Designing an antibody against a bacterial GIY-YIG domain-containing protein

How can an antibody grip a surface that mixes charged arginines, exposed loop backbone and small nonpolar patches? This site on a bacterial GIY-YIG domain-containing protein poses that problem: burying nonpolar surface is favorable, but polar groups stripped of water need new partners. All structures and binding outcomes here are computed rather than measured.

Target sequence: MLPGAVSGAWVVYMVCCRDGTLYTGATNHLERRLATHNRGRGAAYTRARLPVTLVWSEPAVDRSAALRREAALKRLSRAAKLRLVHQASNDPGSN

Starting antibody Fv: VH: QITLKESGPTLVKPTQTLTLTCTVSGFPLTEYHVHWIRQPPGKALEWLGVIQMFGQKFYNAAFMSRLTITKDNSKNQVVLTMNNMDPVDTATYYCARNGVGESGLPYWGQGTLVTVSS VL: DIQMTQSPSSLSASVGDRVTITCKASQDVYKYLAWYQQKPGKAPKLLIYDASNRYTGVPDRFSGSGYGTDFTFTISSLQPEDIATYFCQQSSGYTDTFGQGTKLEIK

Modelled complex:
């Protein structure tokens, strides 16, 4: 990974929370966003459910695409989110 | 339908390593967190640690140096390993599962008493 | 470490009495506090989650309240089968912490 080359690229991601729920977000600085979550300065949802662990991410072409994808993923059931995460884990060419 | 069951030795000598297995049924380990808790006879419950659905582990700091939790998703087994056992570690050991979006642990095994004695 | 202090450590009451047990946290645990019942030789049984929600199948006489650092568990009308040890657990941070327990006996 090239941190400077990847910084600023939009991604949609999911974190696994302490209570077994999955939180979906979008960001252009994933590493910093995860640190913000785990310091208790992220979303209200995750502040109450620390620690959070990154379990899935997907690149987006721009901010608008990331936000549309984030909204779509937030509508998935927990079972559907888990299938998505597990499928990505079993596909070595997928990130 | 959802069950957890602890198994392993009931007697361990001081300095030996304890290995306990939690065998689960009715849910996949890929979708839930499993915790280990112990209770010395007549005393309070002590949380030992958790292995999360995707394999992340968090431990009670008091036990971190000698405690390991691992799992095998295909065998439905979660394993507790605790090194350098001492008589003060005599306790009933429980495994338990989280309740997704709820505080607390709604599913517990029956527990197994482990005695540490010469 | 978040310390949980239960009061009282033991309690004796009559059938029909209202029983109150408290837990105090050494720092803010928000609503992430659970209450358990444990009978001798048995695993703990979850009664209350998120400070005030009864778990499935738990009788209405059991209730909880509180937020932050001060929490209360109440049995509105004590029944003979409620003899047990009760304890709280916080789960707001990186580790869980249990209170030391309250042993409840019937006079």

Numbering runs sequentially along each chain, not by an antibody convention. Antibody residues are marked heavy-chain or light-chain, and all others belong to the target. Each variant is built on and compared with the template, the best design so far.

1. Answer with up, down, or flat: how does light-chain Tyr94Asp affect binding? Prediction: Down. In CDR-L3, both the old tyrosine and the new aspartate rest against target Pro51, so the contacts alone do not explain the drop. A short, acidic side chain may cover the nonpolar proline ring less well. The starting design remains the template.

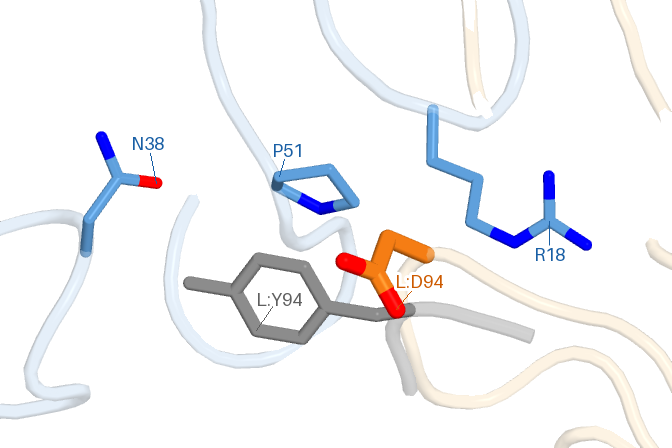
Light-chain Tyr94Asp is shown with the old side chain gray, the new one orange, and target Arg18, Asn38 and Pro51 blue. In every panel, a dashed line is a polar contact in that particular model; the text goes by what most predictions agree on, which may be fewer bonds.

2. Is binding to the target preserved in the heavy-chain Phe54Trp variant? Prediction: No, it is reduced. This CDR-H2 phenylalanine nestles among target Cys16, Val55, Leu82, Val85 and His86. Tryptophan reaches Pro92 but gives up Cys16 and Leu82, while heavy-chain Met53 leaves target Gly20. The larger ring probably fits this mostly hydrophobic patch less snugly. Phenylalanine stays.

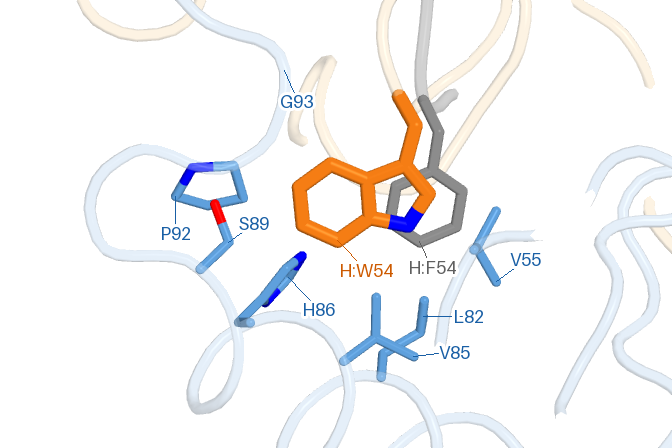
Heavy-chain Phe54Trp is shown with target Val55, Leu82, Val85, His86 and Pro92.

3. Predict the consequence of heavy-chain Gln52Trp/light-chain Tyr32Trp for target engagement. Prediction: Probably stronger engagement. In CDR-H2, glutamine only grazes target Cys16, Cys17, Arg18 and Thr53, whereas tryptophan lies against all of them and Pro51. In CDR-L1, tryptophan keeps the tyrosine's contact with Ala48, adds Asp19 and Arg49, and hydrogen-bonds to the Ala48 backbone. Both broad rings plausibly bury more surface, though their contributions cannot be separated. Both enter the template.

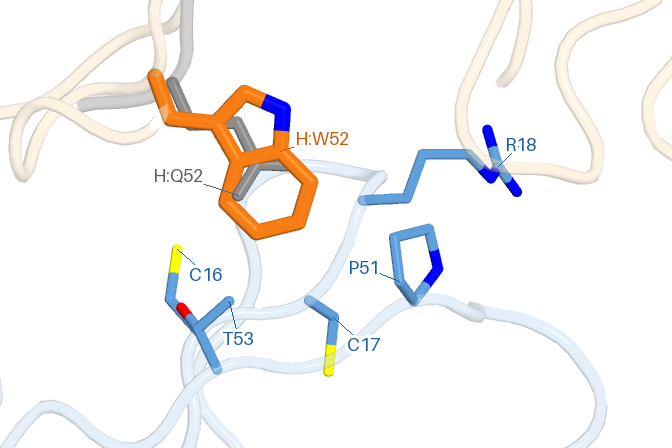
Heavy-chain Gln52Trp is shown with target Cys16, Cys17, Arg18, Pro51 and Thr53.

4. Quick check on heavy-chain Thr30Leu/His33Trp/Gly101Arg: gain, loss, or wash? Prediction: A large loss. Beforehand, the CDR-H1 threonine meets target His86, the histidine hydrogen-bonds to the backbone of Cys17 and Arg18, and the CDR-H3 glycine bonds backbone to backbone with Asp19. Bulkier residues may obstruct these close approaches, but the variant has no reliable modelled placement to confirm this. The template is unchanged.

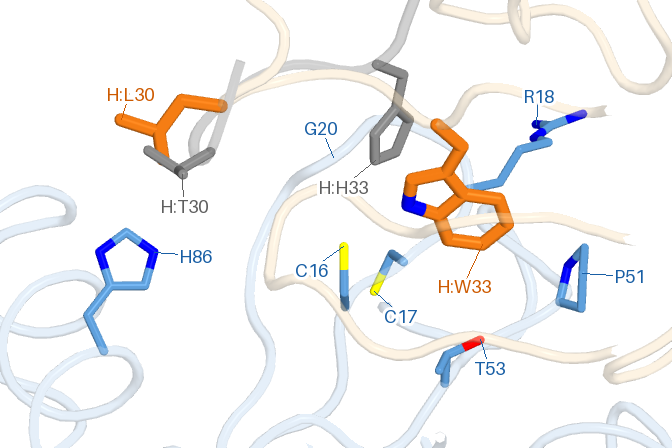
Heavy-chain Thr30Leu/His33Trp is shown with target Cys17, Arg18, Gly20 and His86.

5. Tag heavy-chain Trp52Ile/Lys57Thr as better, worse, or tie. Prediction: Far worse. Of the tryptophan's broad footprint, isoleucine retains only target Thr53. The lysine, also in CDR-H2, merely brushes Asn95, and threonine finds no lasting partner. Losing the aromatic surface is the likelier cause, although neither replacement is tested alone. Neither is kept.

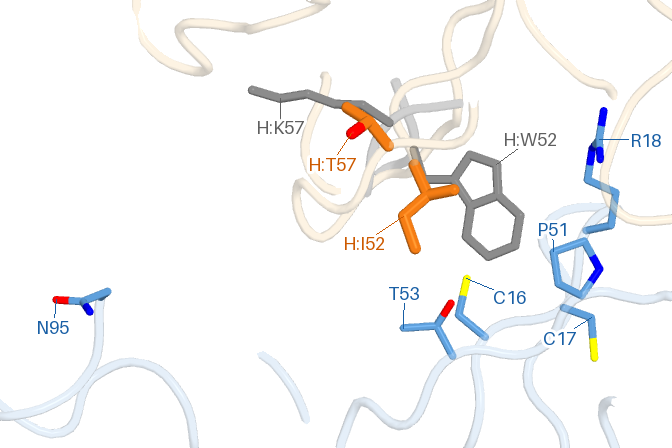
Heavy-chain Trp52Ile/Lys57Thr is shown with target Cys16, Arg18, Pro51, Thr53 and Asn95.

6. Up, down, or flat: where does binding go with heavy-chain Met53Tyr/heavy-chain Val100Asp/light-chain Ser92Arg? Prediction: Far down. In the template, the methionine touches target Cys16 and Gly20, the valine leans on Arg78, and the serine skims Arg18 and Leu50. The new arrangement is uncertain. A rigid tyrosine could crowd the site, aspartate sacrifices nonpolar surface, and arginine could repel Arg18. The template stands.

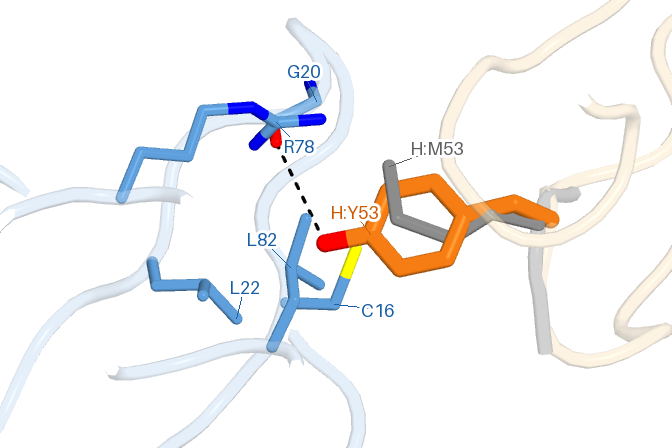
Heavy-chain Met53Tyr is shown with target Cys16, Gly20, Leu22, Arg78 and Leu82.

7. Predict how heavy-chain Val100Gly/light-chain Tyr94Leu affects target engagement. Prediction: Probably much weaker engagement. Glycine strips CDR-H3 of the side chain that rests on target Arg78, leaving only glancing contact with Asp19, Thr21 and Arg78. Leucine still meets Pro51, and hydrogen bonds gained elsewhere do not rescue the variant. Lost packing and a floppier loop may be responsible, but the leucine could contribute too. Both are discarded.

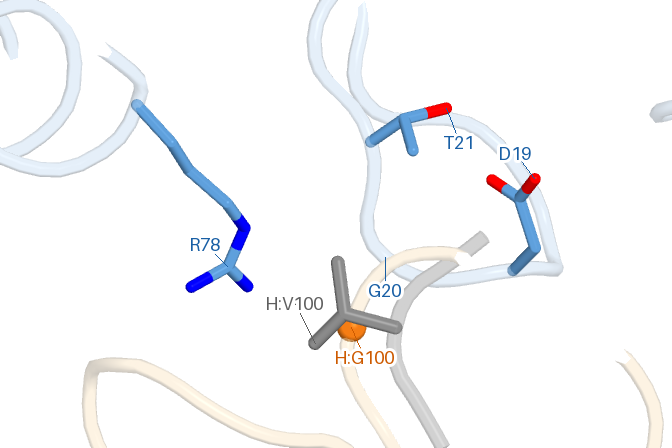
Heavy-chain Val100Gly is shown with target Asp19, Gly20, Thr21 and Arg78.

8. Does heavy-chain Phe54Ser/Val100His/Gly101Glu preserve binding? Prediction: No, it is greatly reduced. These positions normally engage the hydrophobic patch around target Val55, Arg78 and the Asp19 backbone, respectively. No trustworthy bound structure emerges. Serine is presumably too small and polar for the patch, and glutamate may sit poorly beside acidic Asp19. Nothing carries forward.

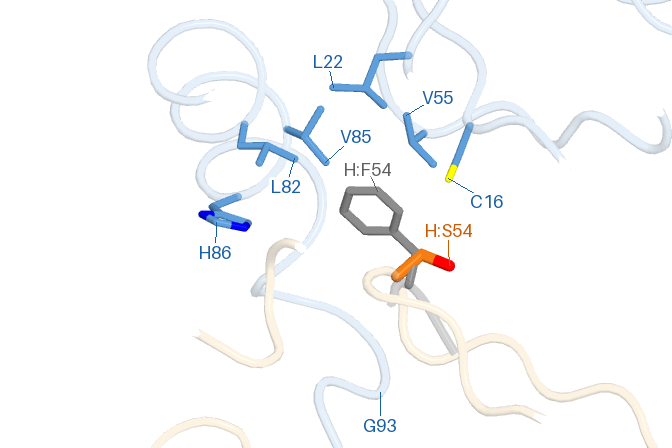
Heavy-chain Phe54Ser is shown with target Cys16, Val55, Leu82, Val85 and His86.

9. Is heavy-chain Glu31Trp/Met53Thr a gain, a loss, or a wash? Prediction: A large loss. The CDR-H1 glutamate lies along target Leu82 and hydrogen-bonds through its backbone to Arg78, while the methionine reaches Cys16 and Gly20. The new contacts cannot be assigned with confidence, but tryptophan may be too bulky and threonine too short. The template keeps both original residues.

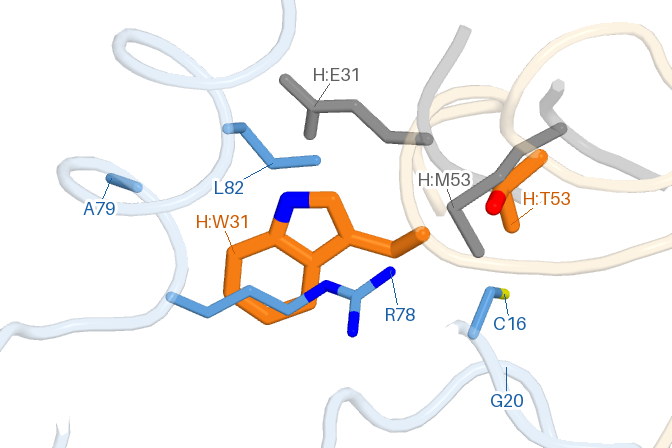
Heavy-chain Glu31Trp/Met53Thr is shown with target Cys16, Gly20, Arg78 and Leu82.

10. Tag heavy-chain Phe58Met/heavy-chain Gly101Ser/light-chain Ser91Arg as better, worse, or tie. Prediction: Far worse. In the template, the phenylalanine covers target Pro51, the glycine bonds to the Asp19 backbone, and the CDR-L3 serine hydrogen-bonds to Arg18. Arginine in that serine's place could bring both crowding and repulsion. With the variant's placement unresolved and the replacements made together, this remains a guess. None is adopted.

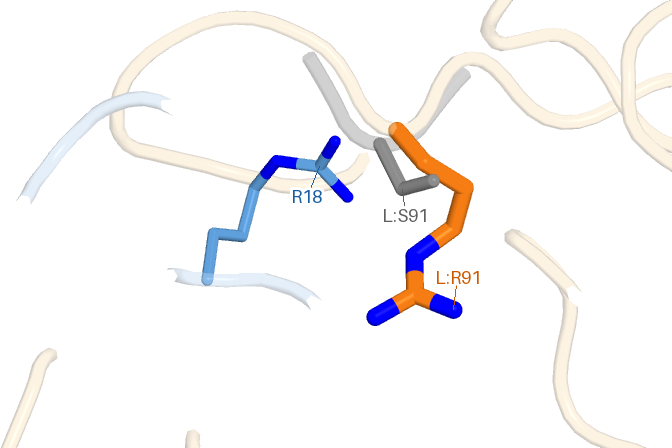
Light-chain Ser91Arg is overlaid on the earlier design's pose beside target Arg18.

11. Answer with up, down, or flat: how does heavy-chain Glu31Met/Gly99Lys/Val100Gln affect binding? Prediction: Sharply down. The glutamate and valine both engage target Arg78, and the glycine lightly contacts Asp19. The variant yields no dependable interface. Removing an acid while adding a lysine may suit this arginine-rich site poorly, and glutamine may not reproduce valine's compact fit. The template is retained.

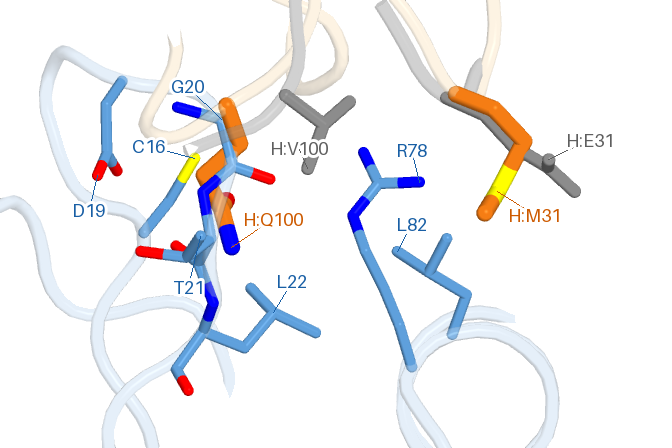
Heavy-chain Glu31Met/Val100Gln is overlaid on the earlier design's pose with target Asp19, Thr21, Arg78 and Leu82.

12. Is binding preserved in the light-chain Gly93Tyr variant? Prediction: Preserved and improved. This CDR-L3 glycine only skirts target Arg18, Leu50 and Pro51. After the replacement, the backbones of light-chain Tyr93 and Tyr94 both hydrogen-bond to target Arg18. Heavy-chain Asn98 also gains a bond to the target Asp19 backbone, and light-chain Tyr30 meets target Ala48. Tyrosine may help by steadying the loop in a useful shape. It joins the template.

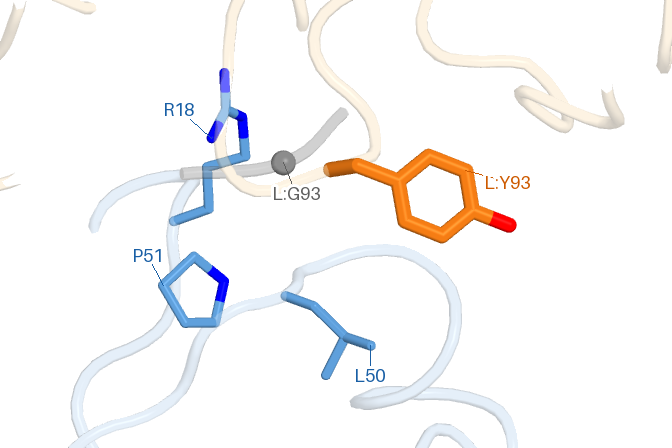
Light-chain Gly93Tyr is shown with target Arg18, Leu50 and Pro51.

13. Predict the consequence of heavy-chain Thr30Asp/Trp52Pro for target engagement. Prediction: Probably much weaker engagement. Aspartate makes firmer contact with target His86 than threonine does, including a hydrogen bond from its own backbone. Proline, however, abandons Cys16, Cys17, Arg18 and Pro51 and scarcely reaches Thr53. Heavy-chain His33 also loses its bond to the target Arg18 backbone. As in variant 5, the missing tryptophan is the main suspect. The template stays.

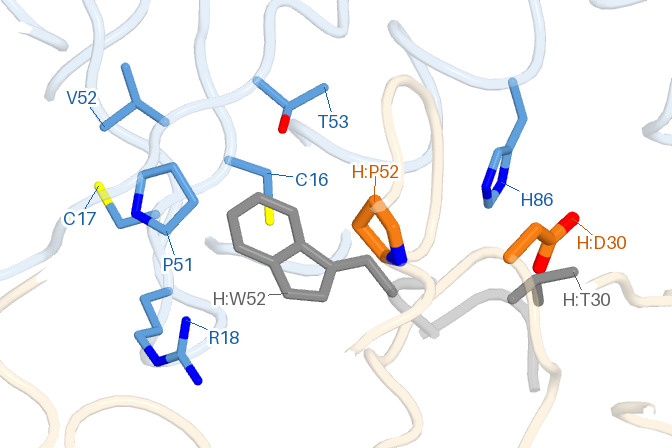
Heavy-chain Thr30Asp/Trp52Pro is shown with target Cys16, Arg18, Pro51, Thr53 and His86.

14. Quick check on light-chain Tyr30Asp: gain, loss, or wash? Prediction: Wash. The CDR-L1 tyrosine touches target Ala48, whereas aspartate makes no persistent contact. That interaction apparently matters little, or a more favorable overall charge offsets its loss. Tyrosine remains in the template.

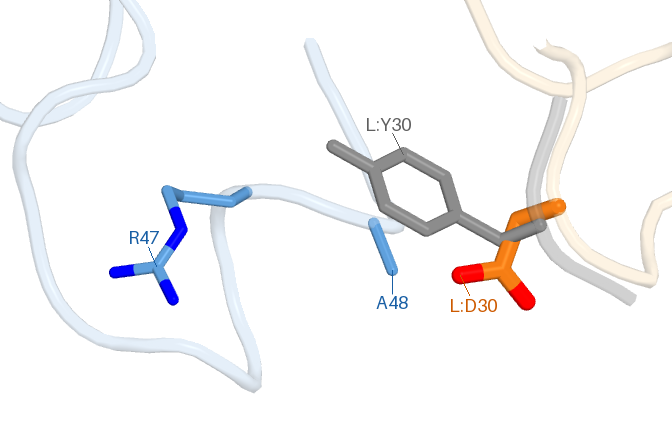
Light-chain Tyr30Asp is shown with target Arg47 and Ala48.

15. Tag heavy-chain Asn98Glu/heavy-chain Gly99Glu/light-chain Tyr94Lys as better, worse, or tie. Prediction: Better. Heavy-chain position 98 trades a hydrogen bond to the target Asp19 backbone for a salt bridge with Arg18, while heavy-chain position 99 still hardly contacts the target. The lysine keeps Pro51, plausibly through its long hydrocarbon stem, but loses the tyrosine's backbone bond to Arg18. Heavy-chain Val100 gains target Gly20 and Thr21, although heavy-chain His33 and Phe54 shed some contacts. Charge pairing is an appealing explanation, but no variant isolates it. All three replacements enter the template.

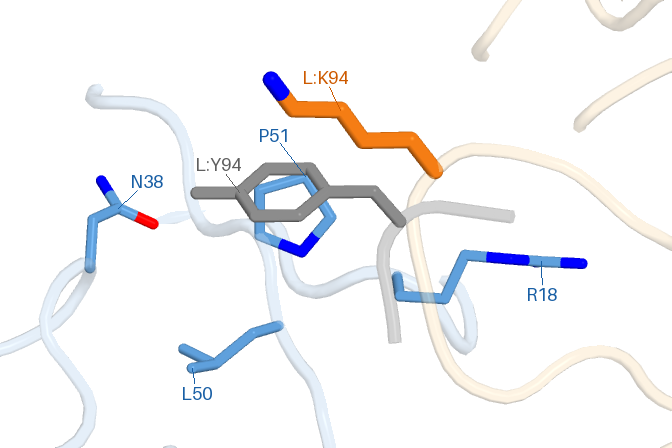
Light-chain Tyr94Lys is shown with target Arg18, Asn38, Leu50 and Pro51.

16. Up, down, or flat: how does light-chain Ser91Phe/Ser92Thr/Tyr93Lys affect binding? Prediction: Down. Phenylalanine and threonine remain marginal to the interface, like the serines they replace. Lysine keeps the backbone bond to target Arg18 and adds one to the Leu50 backbone, but loses the tyrosine's nonpolar contact with Leu50 and Pro51. Heavy-chain Glu31 also loses its bond to target Arg78. Reduced packing and extra positive charge may outweigh the new bond. The variant is set aside.

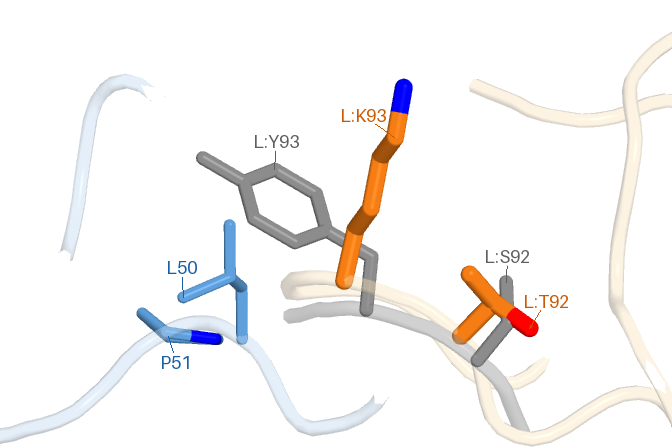
Light-chain Ser92Thr/Tyr93Lys is shown with target Leu50 and Pro51.

The best design is variant 15, which carries heavy-chain Gln52Trp/Asn98Glu/Gly99Glu and light-chain Tyr32Trp/Gly93Tyr/Tyr94Lys. It is predicted to bind far better than the starting antibody, with a confidently modelled interface.

Final sequence: VH: QITLKESGPTLVKPTQTLTLTCTVSGFPLTEYHVHWIRQPPGKALEWLGVIWMFGQKFYNAAFMSRLTITKDNSKNQVVLTMNNMDPVDTATYYCAREEVGESGLPYWGQGTLVTVSS VL: DIQMTQSPSSLSASVGDRVTITCKASQDVYKWLAWYQQKPGKAPKLLIYDASNRYTGVPDRFSGSGYGTDFTFTISSLQPEDIATYFCQQSSYKTDTFGQGTKLEIK

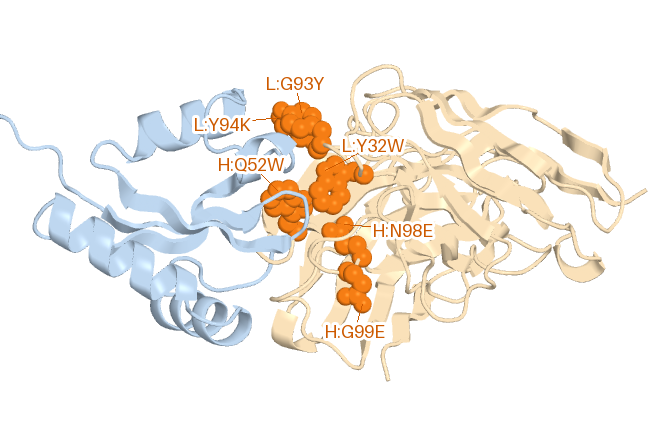
The final complex shows the target in pale blue and the antibody in pale orange, with side chains that differ from the start as orange spheres.

What does this target want from a binder? The predictions favor well-fitted aromatic side chains: heavy-chain Trp52 spanning target Cys16 to Arg18, Pro51 and Thr53; heavy-chain Phe54 against target Val55 and Val85; light-chain Trp32 beside target Asp19 and Arg49; and light-chain Tyr93 over target Leu50 and Pro51. Nonpolar heavy-chain Met53, Phe58 and Val100 extend this surface, though none is tested alone.

They also favor acids and hydrogen-bonding groups around target Arg18 and Asp19. Heavy-chain Glu98 and light-chain Asp96 pair with the arginine's charge, while heavy-chain His33 and Gly101 hold that loop's backbone.

The predictions argue against tryptophan at heavy-chain position 54 and aspartate at light-chain position 94. Less directly, because those replacements come in combinations, they discourage shrinking heavy-chain Trp52, Phe54 or Val100, giving heavy-chain Gly101 a side chain, or placing positive charge at light-chain positions 91 to 93, close to target Arg18.